Student: The target is the curli minor subunit CsgB from Escherichia coli: ADRNRSHWSTSKTPSYTKSVSWQHHQSSFNQAAIIGQAGTNNSAQLRQGGSKLLAVVAQEGSSNRAKIDQTGDYNLAYIDQAGSANDASISQGAYGNTAMIIQKDSGNKANITQYGTQKTAIVVQRQSQMAIRVTQR
The starting nanobody, numbered sequentially along its chain, is: DVQLVESGGGLVQPGGSLRLSCAASESDLSIFPMAWYRQGPGEQRELVAVITSRDITGYADSVKGRFTISRDNAKNMVYLLMSNLRPEDTAVYYCNRSELGPWGQGTQVTVSS

A model of the two together, with the target as the first chain:
């Protein structure tokens, strides 16, 4: 029987010391979430509703915000933020999609939304105050 | 397209160790998450270990404490150190940028007395 389980994982690190938190994935996984945070006031919000989903968030620095919302099957989402006040959001549905947002420096904003199947989107922002929205149907 | 080449597999006795290597041609791996997968005889490919660009790692429960994923960005390499190997670790091992395909040829690890 198919059993969908939504996971909400919110992590906030208010100290100035490096910290890392992990959520272990299951073997032959339905859903796996890995969150690593170092620095202060970083925030990650993950929702996974479906099968064979992998979500990875790595945050280093301060006040970075990451949000991943996955439904469907065989979707992979990766957010890597190194800097301050970066904002990343990934929303995936359907089947076989890959989304990656890599942000360095400060004040960057990226939003990836994947409605279709077997889509790939990779956003790399290496300067400050860059903004992009990617929608794939 | 990135070509990924896995190496370092072989035949080893239970309890032994191997270090697998993953090299990329024509592409810089350093900004991407990297992962090792394995596929045993008659089995689906399963995720074994993940490493982020910030060296944050994760492992499948079946290998945690025995396997270590690492990367050397100066050499554009990713590694999987496997210790205390067991017969159930027998599989073809693949590395990938945590994306669905294309897959390399993989490297065979056989754990048998």
């Amino acid at each position: 029987a198919d059993r969908n389980r939504s996971h909400w994982s919110t992590s906030k690190t208010p100290s100035y010391t490096k910290s890392v938190s992990w959520q272990h994935h299951q073997s032959s996984f339905n859903q796996a979430a890995i969150i690593g945070q170092a620095g202060t006031n970083n925030s990650a919000q993950l929702r996974q509703g479906g099968s064979k989903l992998l979500a990875v968030v790595a945050q280093e620095g301060s006040s970075n915000r990451a949000k991943i919302d996955q439904t469907g099957d065989y979707n992979l989402a990766y957010i890597d933020q190194a800097g301050s006040a970066n904002d990343a959001s990934i929303s995936q549905g359907a089947y076989g999609n890959t989304a990656m947002i890599i942000q360095k420096d400060s004040g960057n904003k990226a939003n990836i939304t994947q409605y279709g199947t077997q889509k790939t989107a990779i956003v790399v922002q290496r300067q400050s105050q860059m903004a992009i929205r990617v929608t794939q149907r | 397209d990135v070509q990924l080449v896995e190496s370092g597999g072989g035949l080893v006795q239970p309890g032994g160790s191997l270090r697998l290597s993953c090299a990329a041609s024509e592409s810089d791996l350093s900004i991407f998450p990297m992962a090792w997968y394995r596929q045993g005889p008659g089995e689906q490919r399963e995720l074994v270990a993940v490493i982020t660009s910030r060296d944050i790692t994760g492992y499948a429960d079946s290998v945690k404490g025995r396997f270590t994923i690492s990367r050397d960005n100066a050499k554009n390499m990713v590694y999987l150190l496997m210790s205390n190997l067991r017969p159930e670790d027998t599989a073809v091992y693949y590395c990938n940028r945590s994306e669905l395909g294309p897959w390399g040829q993989g490297t065979q690890v056989t754990v048998s007395s």
Where does it sit?

Tutor: It lies across the target's strands. CDR1 touches target Tyr78, Met100, Ile102 and Ile122, and CDR3 touches Leu76. In CDR2, Ser53 hydrogen-bonds to target Tyr78 and Asp80, while Arg54 forms a salt bridge with Asp80. All structures and binding effects here are computed, not measured.

Student: What does E99W do in CDR3?

Tutor: Computed binding goes up. Binder Glu99 only grazes target Leu76. In a shifted pose, tryptophan lies against target Lys52 and Tyr74 and hydrogen-bonds to the Lys52 backbone. Its broad ring probably covers surface that glutamate leaves unused. This mutant becomes the working design.

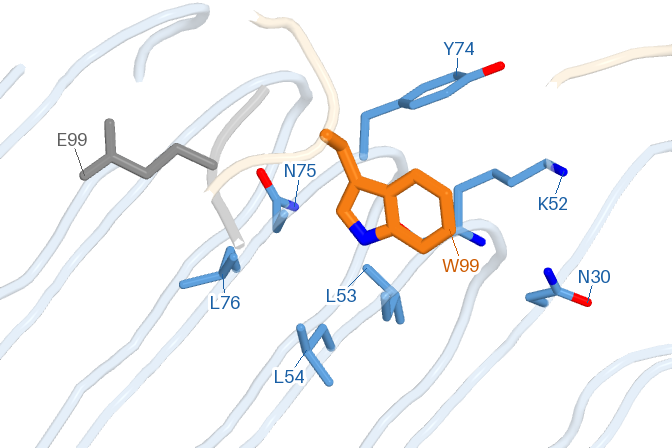
E99W near target Lys52 and Tyr74, with the old side chain (gray) overlaid on the new pose, the new one orange and target residues blue. In every panel, a dashed line is a polar contact in that particular model; the text follows the consensus of the predictions, so the two can differ.

Student: And R54M in CDR2?

Tutor: The predicted effect is strongly negative. Binder Arg54 now pairs with target Glu60 and Asp80, despite the like charge of nearby Lys104. Neutral methionine cannot form those salt bridges, which may be why no reliable pose emerges. Arginine stays.

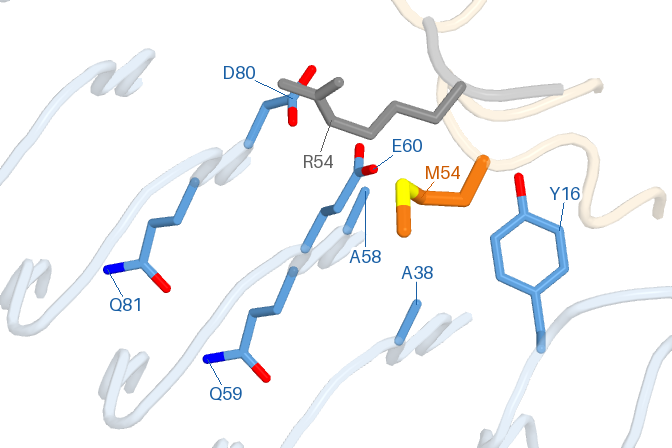
R54M near target Glu60 and Asp80.

Student: What about Y59N, also in CDR2?

Tutor: Computed binding is essentially unchanged. Both side chains merely brush target Trp22, so there seems little to gain or lose. The working design keeps Tyr59.

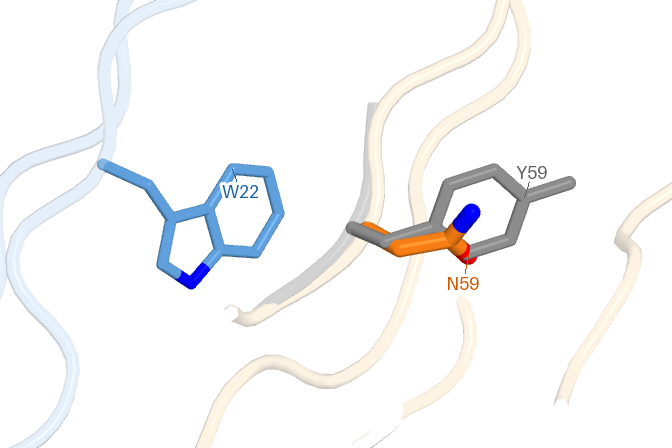
Y59N beside target Trp22.

Student: How does V50R fare in that loop?

Tutor: It is far inferior by the score and is dropped. Binder Val50 rests on target Ile34 and Leu54, a hydrophobic patch that probably suits a long, charged side chain poorly. The mutant's placement is too uncertain to describe its contacts.

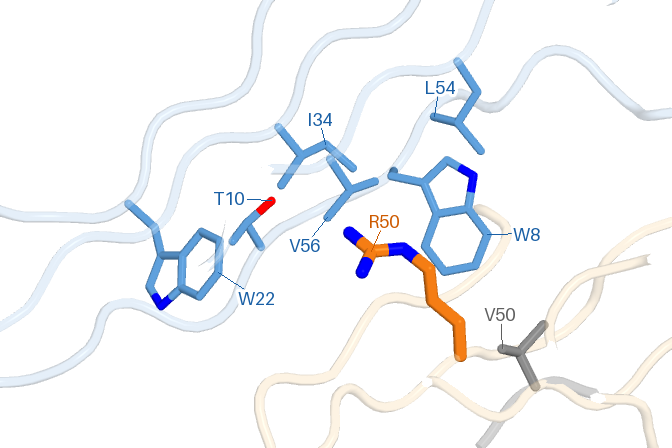
V50R near target Ile34 and Leu54.

Student: What happens with G58F in CDR2?

Tutor: The predicted effect is positive, and it is kept. Binder Gly58 hardly reaches the target, whereas phenylalanine contacts target Trp8, Ile34 and Gly36. Filling that space appears to outweigh the losses as the pose shifts, including binder Trp99's hydrogen bond.

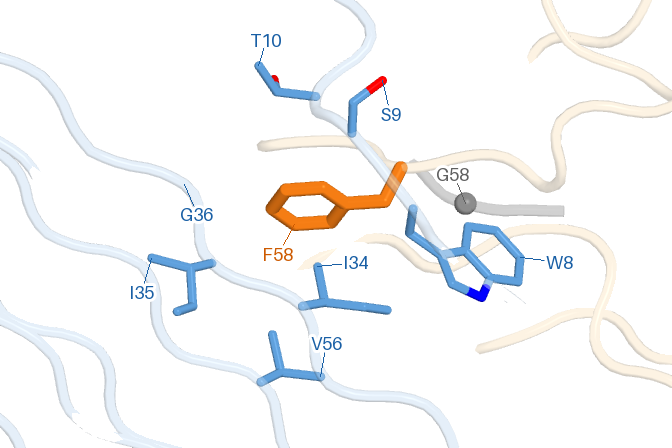
G58F with target Trp8, Ile34 and Gly36.

Student: And F58H/Y59G/L100I?

Tutor: Computed binding falls sharply, so all are discarded. The pose moves, and binder His58 retains only target Ile34. In CDR3, Leu100 lies on target Tyr74 and Gly96, but isoleucine just skims Gly96. Binder position 59 has no steady contact either way. Reduced packing is a plausible cause, though no single mutation can be blamed.

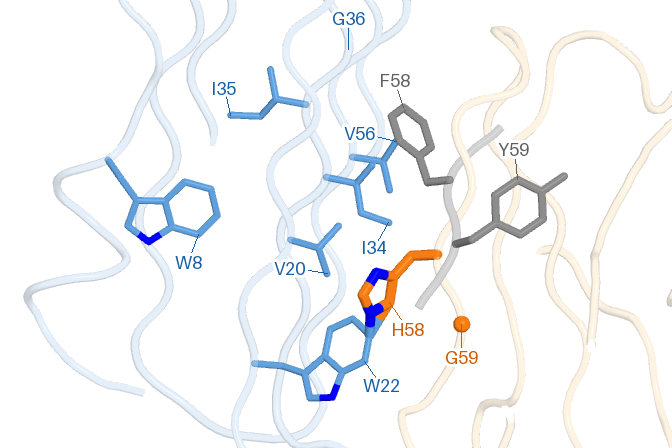
F58H/Y59G near target Trp8, Ile34 and Gly36.

Student: What does L100R do alone?

Tutor: It is inferior by the score. Arginine trades leucine's contact with target Tyr74 for Gln118 and a hydrogen bond to the Gly96 backbone. But the pose shifts, and binder Pro33, Thr52 and Phe58 each lose packing, perhaps costing more than the bond gains. The working design is unchanged.

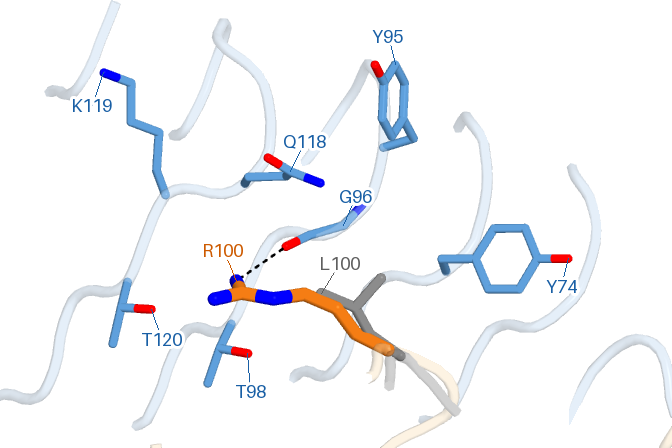
L100R with target Tyr74, Gly96 and Gln118.

Student: How about F32S/F58M?

Tutor: The predicted effect is large and negative, and neither is kept. In CDR1, Phe32 covers target Met100 and Ile122, while serine scarcely reaches the surface. In the altered pose, binder Met58 touches target Trp22 and Ile34 but loses Trp8 and Gly36. Removing either ring could be responsible.

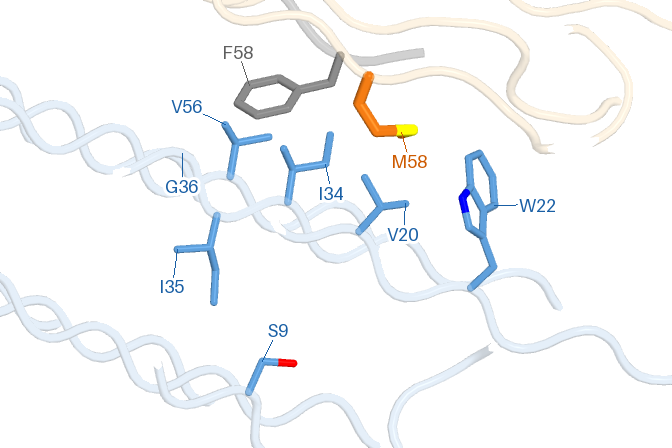
F58M near target Trp22, Ile34 and Gly36.

Student: And S98G/L100R in CDR3?

Tutor: Computed binding goes up, making this the working design. Binder Gly98 gives up most of serine's contact with target Leu76. Binder Arg100 again bonds to the target's Gly96 backbone and touches Gln118, and now also hydrogen-bonds to Thr120.

Student: How does that fit with L100R alone?

Tutor: The two mutants differ only by S98G, so glycine makes the difference when arginine is present. Its flexibility may let the loop place arginine without moving the whole nanobody.

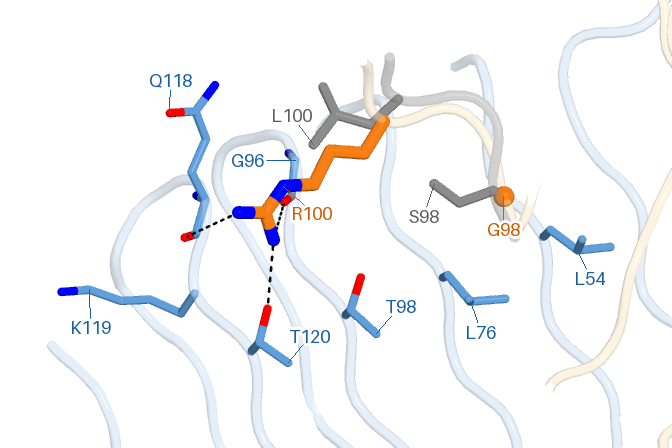
S98G/L100R with target Leu76, Gly96, Gln118 and Thr120.

Student: What comes of F32Y/D55G/I56L?

Tutor: This mutant is superior by the score, and all three carry forward. Binder Tyr32 keeps phenylalanine's partners, and position 55 has no lasting contact before or after. In CDR2, Leu56 adds target Gly36 to isoleucine's contacts with Tyr16 and Lys18. Binder Arg54 gains a hydrogen bond to target Tyr16, and Pro33 reaches target Leu76. CDR2 may fit more snugly, but the credit cannot be divided.

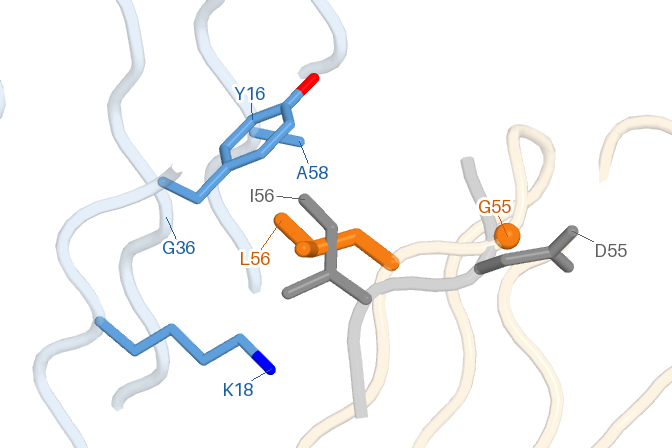
D55G/I56L near target Tyr16, Lys18 and Gly36.

Student: And Y32F/L56I/R100L?

Tutor: Computed binding drops steeply, so these reversions are set aside. Binder Phe32 misses target Ile122, and Ile56 makes only glancing contacts. Binder Leu100 packs against target Leu76, Gly96 and Thr98 but lacks arginine's hydrogen bond, and Arg54 loses its bond to target Tyr16. These losses may add up.

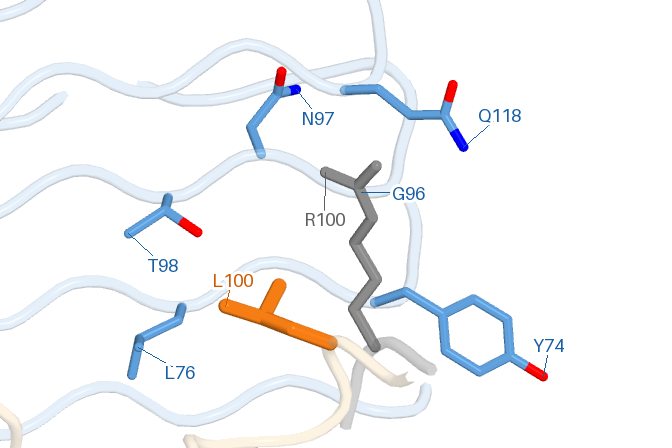
R100L with target Leu76, Gly96 and Thr98.

Student: What does F58I do?

Tutor: The predicted effect is heavily negative, and phenylalanine stays. Binder Phe58 by now spans target Lys18, Val20, Ile34, Ile35 and Gly36. Isoleucine keeps only Ile34 of these, turning to Trp22 and His24. Binder Arg54 and Thr57 also lose hydrogen bonds, suggesting that the flat ring helps seat CDR2 in a way hydrophobicity alone does not.

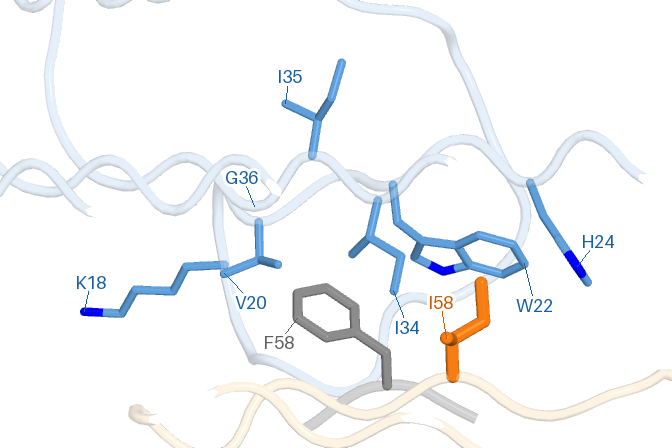
F58I among target Lys18, Val20, Trp22, His24 and Ile34.

Student: How does I31G/T52N/R100L do?

Tutor: By the score it is much inferior, and it goes no further. It removes binder Ile31, which lies on target Met100 and Ile102, replaces Thr52 against target Tyr78, and removes Arg100's hydrogen-bonding group. All three loops change and no dependable pose results, so the cause remains open.

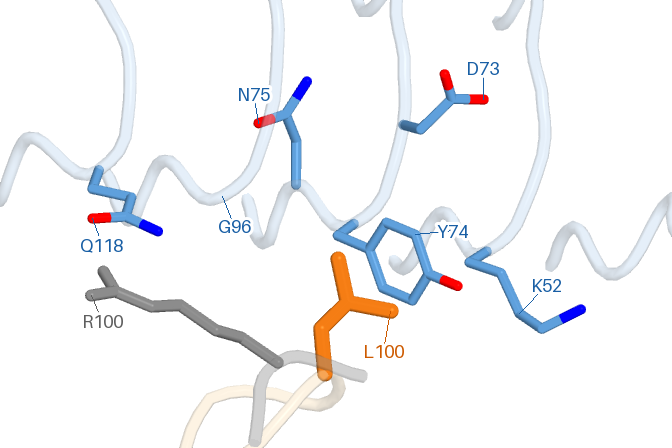
R100L near target Gly96 and Gln118, with the mutant overlaid on the earlier design's pose.

Student: And Y32T/L56E/R100I?

Tutor: Computed binding goes down a long way, and the working design stands. Binder Thr32 keeps target Met100 but loses Ile122. Binder Glu56 lacks leucine's packing on target Tyr16 and Lys18, even though lysine offers an opposite charge. Binder Ile100 touches target Gly96 and Thr98 without a hydrogen bond. Any of these could contribute.

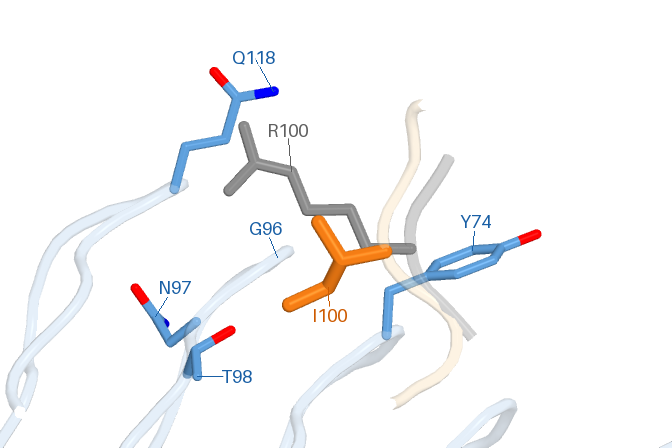
R100I with target Gly96, Thr98 and Gln118.

Student: What about S53V/R54H/L56I in CDR2?

Tutor: The predicted effect is strongly negative, so none is adopted. Binder Val53 makes backbone hydrogen bonds but lacks serine's hydroxyl for target Tyr78 and Asp80. Binder His54 hydrogen-bonds to Asp80, yet both salt bridges vanish, and Ile56 moves to target Ala58. Binder Trp99 gains packing in the shifted pose, apparently too little to compensate.

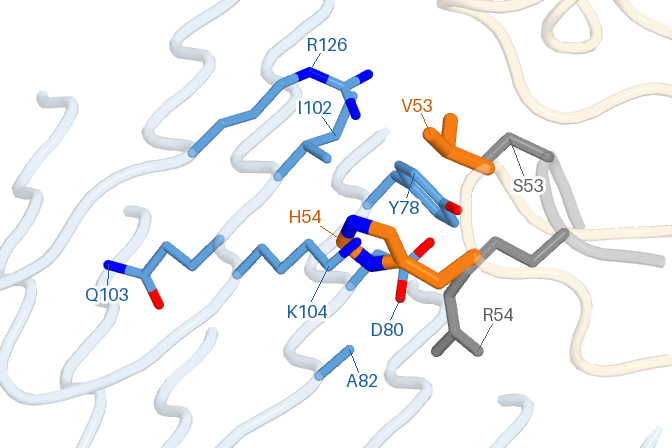
S53V/R54H near target Tyr78, Asp80 and Ile102.

Student: And T52V/F58S?

Tutor: It is inferior by the score, by a wide margin, and is dropped. Binder Val52 touches target Tyr78 just as threonine does, while Ser58 keeps only target Ile34. Losing the ring is the likelier cause, given F58I, but T52V is not tested alone.

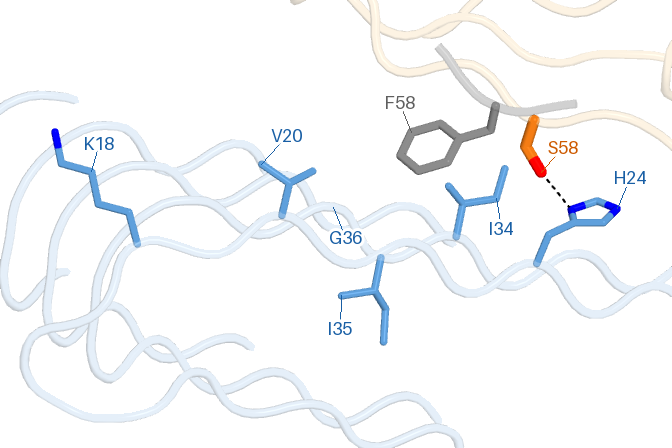
F58S near target Lys18, Val20 and Ile34.

Student: What does R54M do in the present working design?

Tutor: Computed binding goes down sharply, and arginine is retained. Methionine packs on target Asp80, Ala82 and Lys104, with a backbone hydrogen bond to Asp80, but loses the salt bridges and the bond to Tyr16. The pose shifts and CDR1 loses packing. Both R54M mutants suggest that arginine anchors the nanobody at this acidic spot.

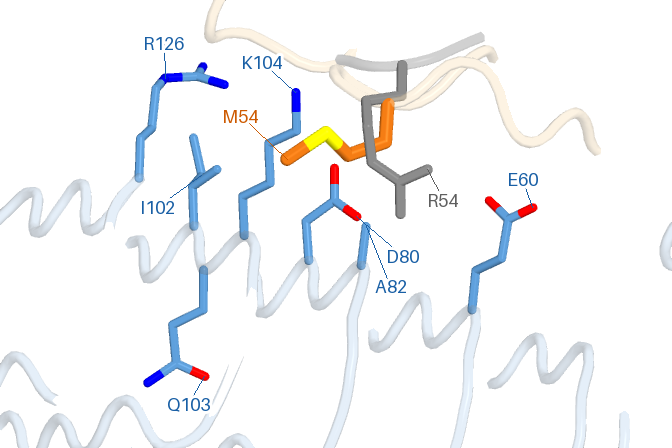
R54M near target Glu60, Asp80, Ala82 and Lys104.

Student: Which design is best overall?

Tutor: The one carrying F32Y/D55G/I56L/G58F/S98G/E99W/L100R. It has a confident predicted interface and is far superior to the start by the score.
Its sequence is: DVQLVESGGGLVQPGGSLRLSCAASESDLSIYPMAWYRQGPGEQRELVAVITSRGLTFYADSVKGRFTISRDNAKNMVYLLMSNLRPEDTAVYYCNRGWRGPWGQGTQVTVSS

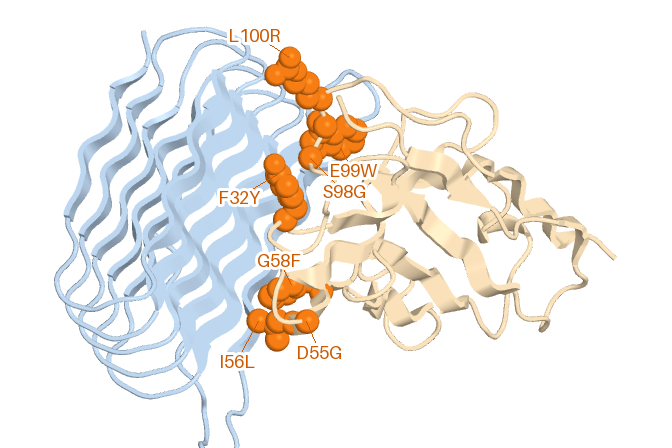
The final complex, with the target pale blue, the binder pale orange and side chains that differ from the start as orange spheres.

Student: So what does this target want from a binder?

Tutor: The predictions most clearly favor arginine at binder position 54, facing target Glu60 and Asp80, and phenylalanine at 58, over the target's Val20, Ile34 and Gly36. They also favor tryptophan at 99 against target Lys52 and Tyr74, and a small hydrophobic residue at 50 on target Ile34. Arginine at 100, bonding to the target's Gly96 backbone, is favored when paired with glycine at 98.

With evidence only from combined mutations, they lean toward binder Ile31 and an aromatic at 32 around target Met100, Ser53 for hydrogen bonds to target Tyr78 and Asp80, and Leu56 against target Tyr16 and Lys18. They argue against removing the charge at binder position 54, putting arginine at 50, or replacing the ring at 58 with a smaller side chain.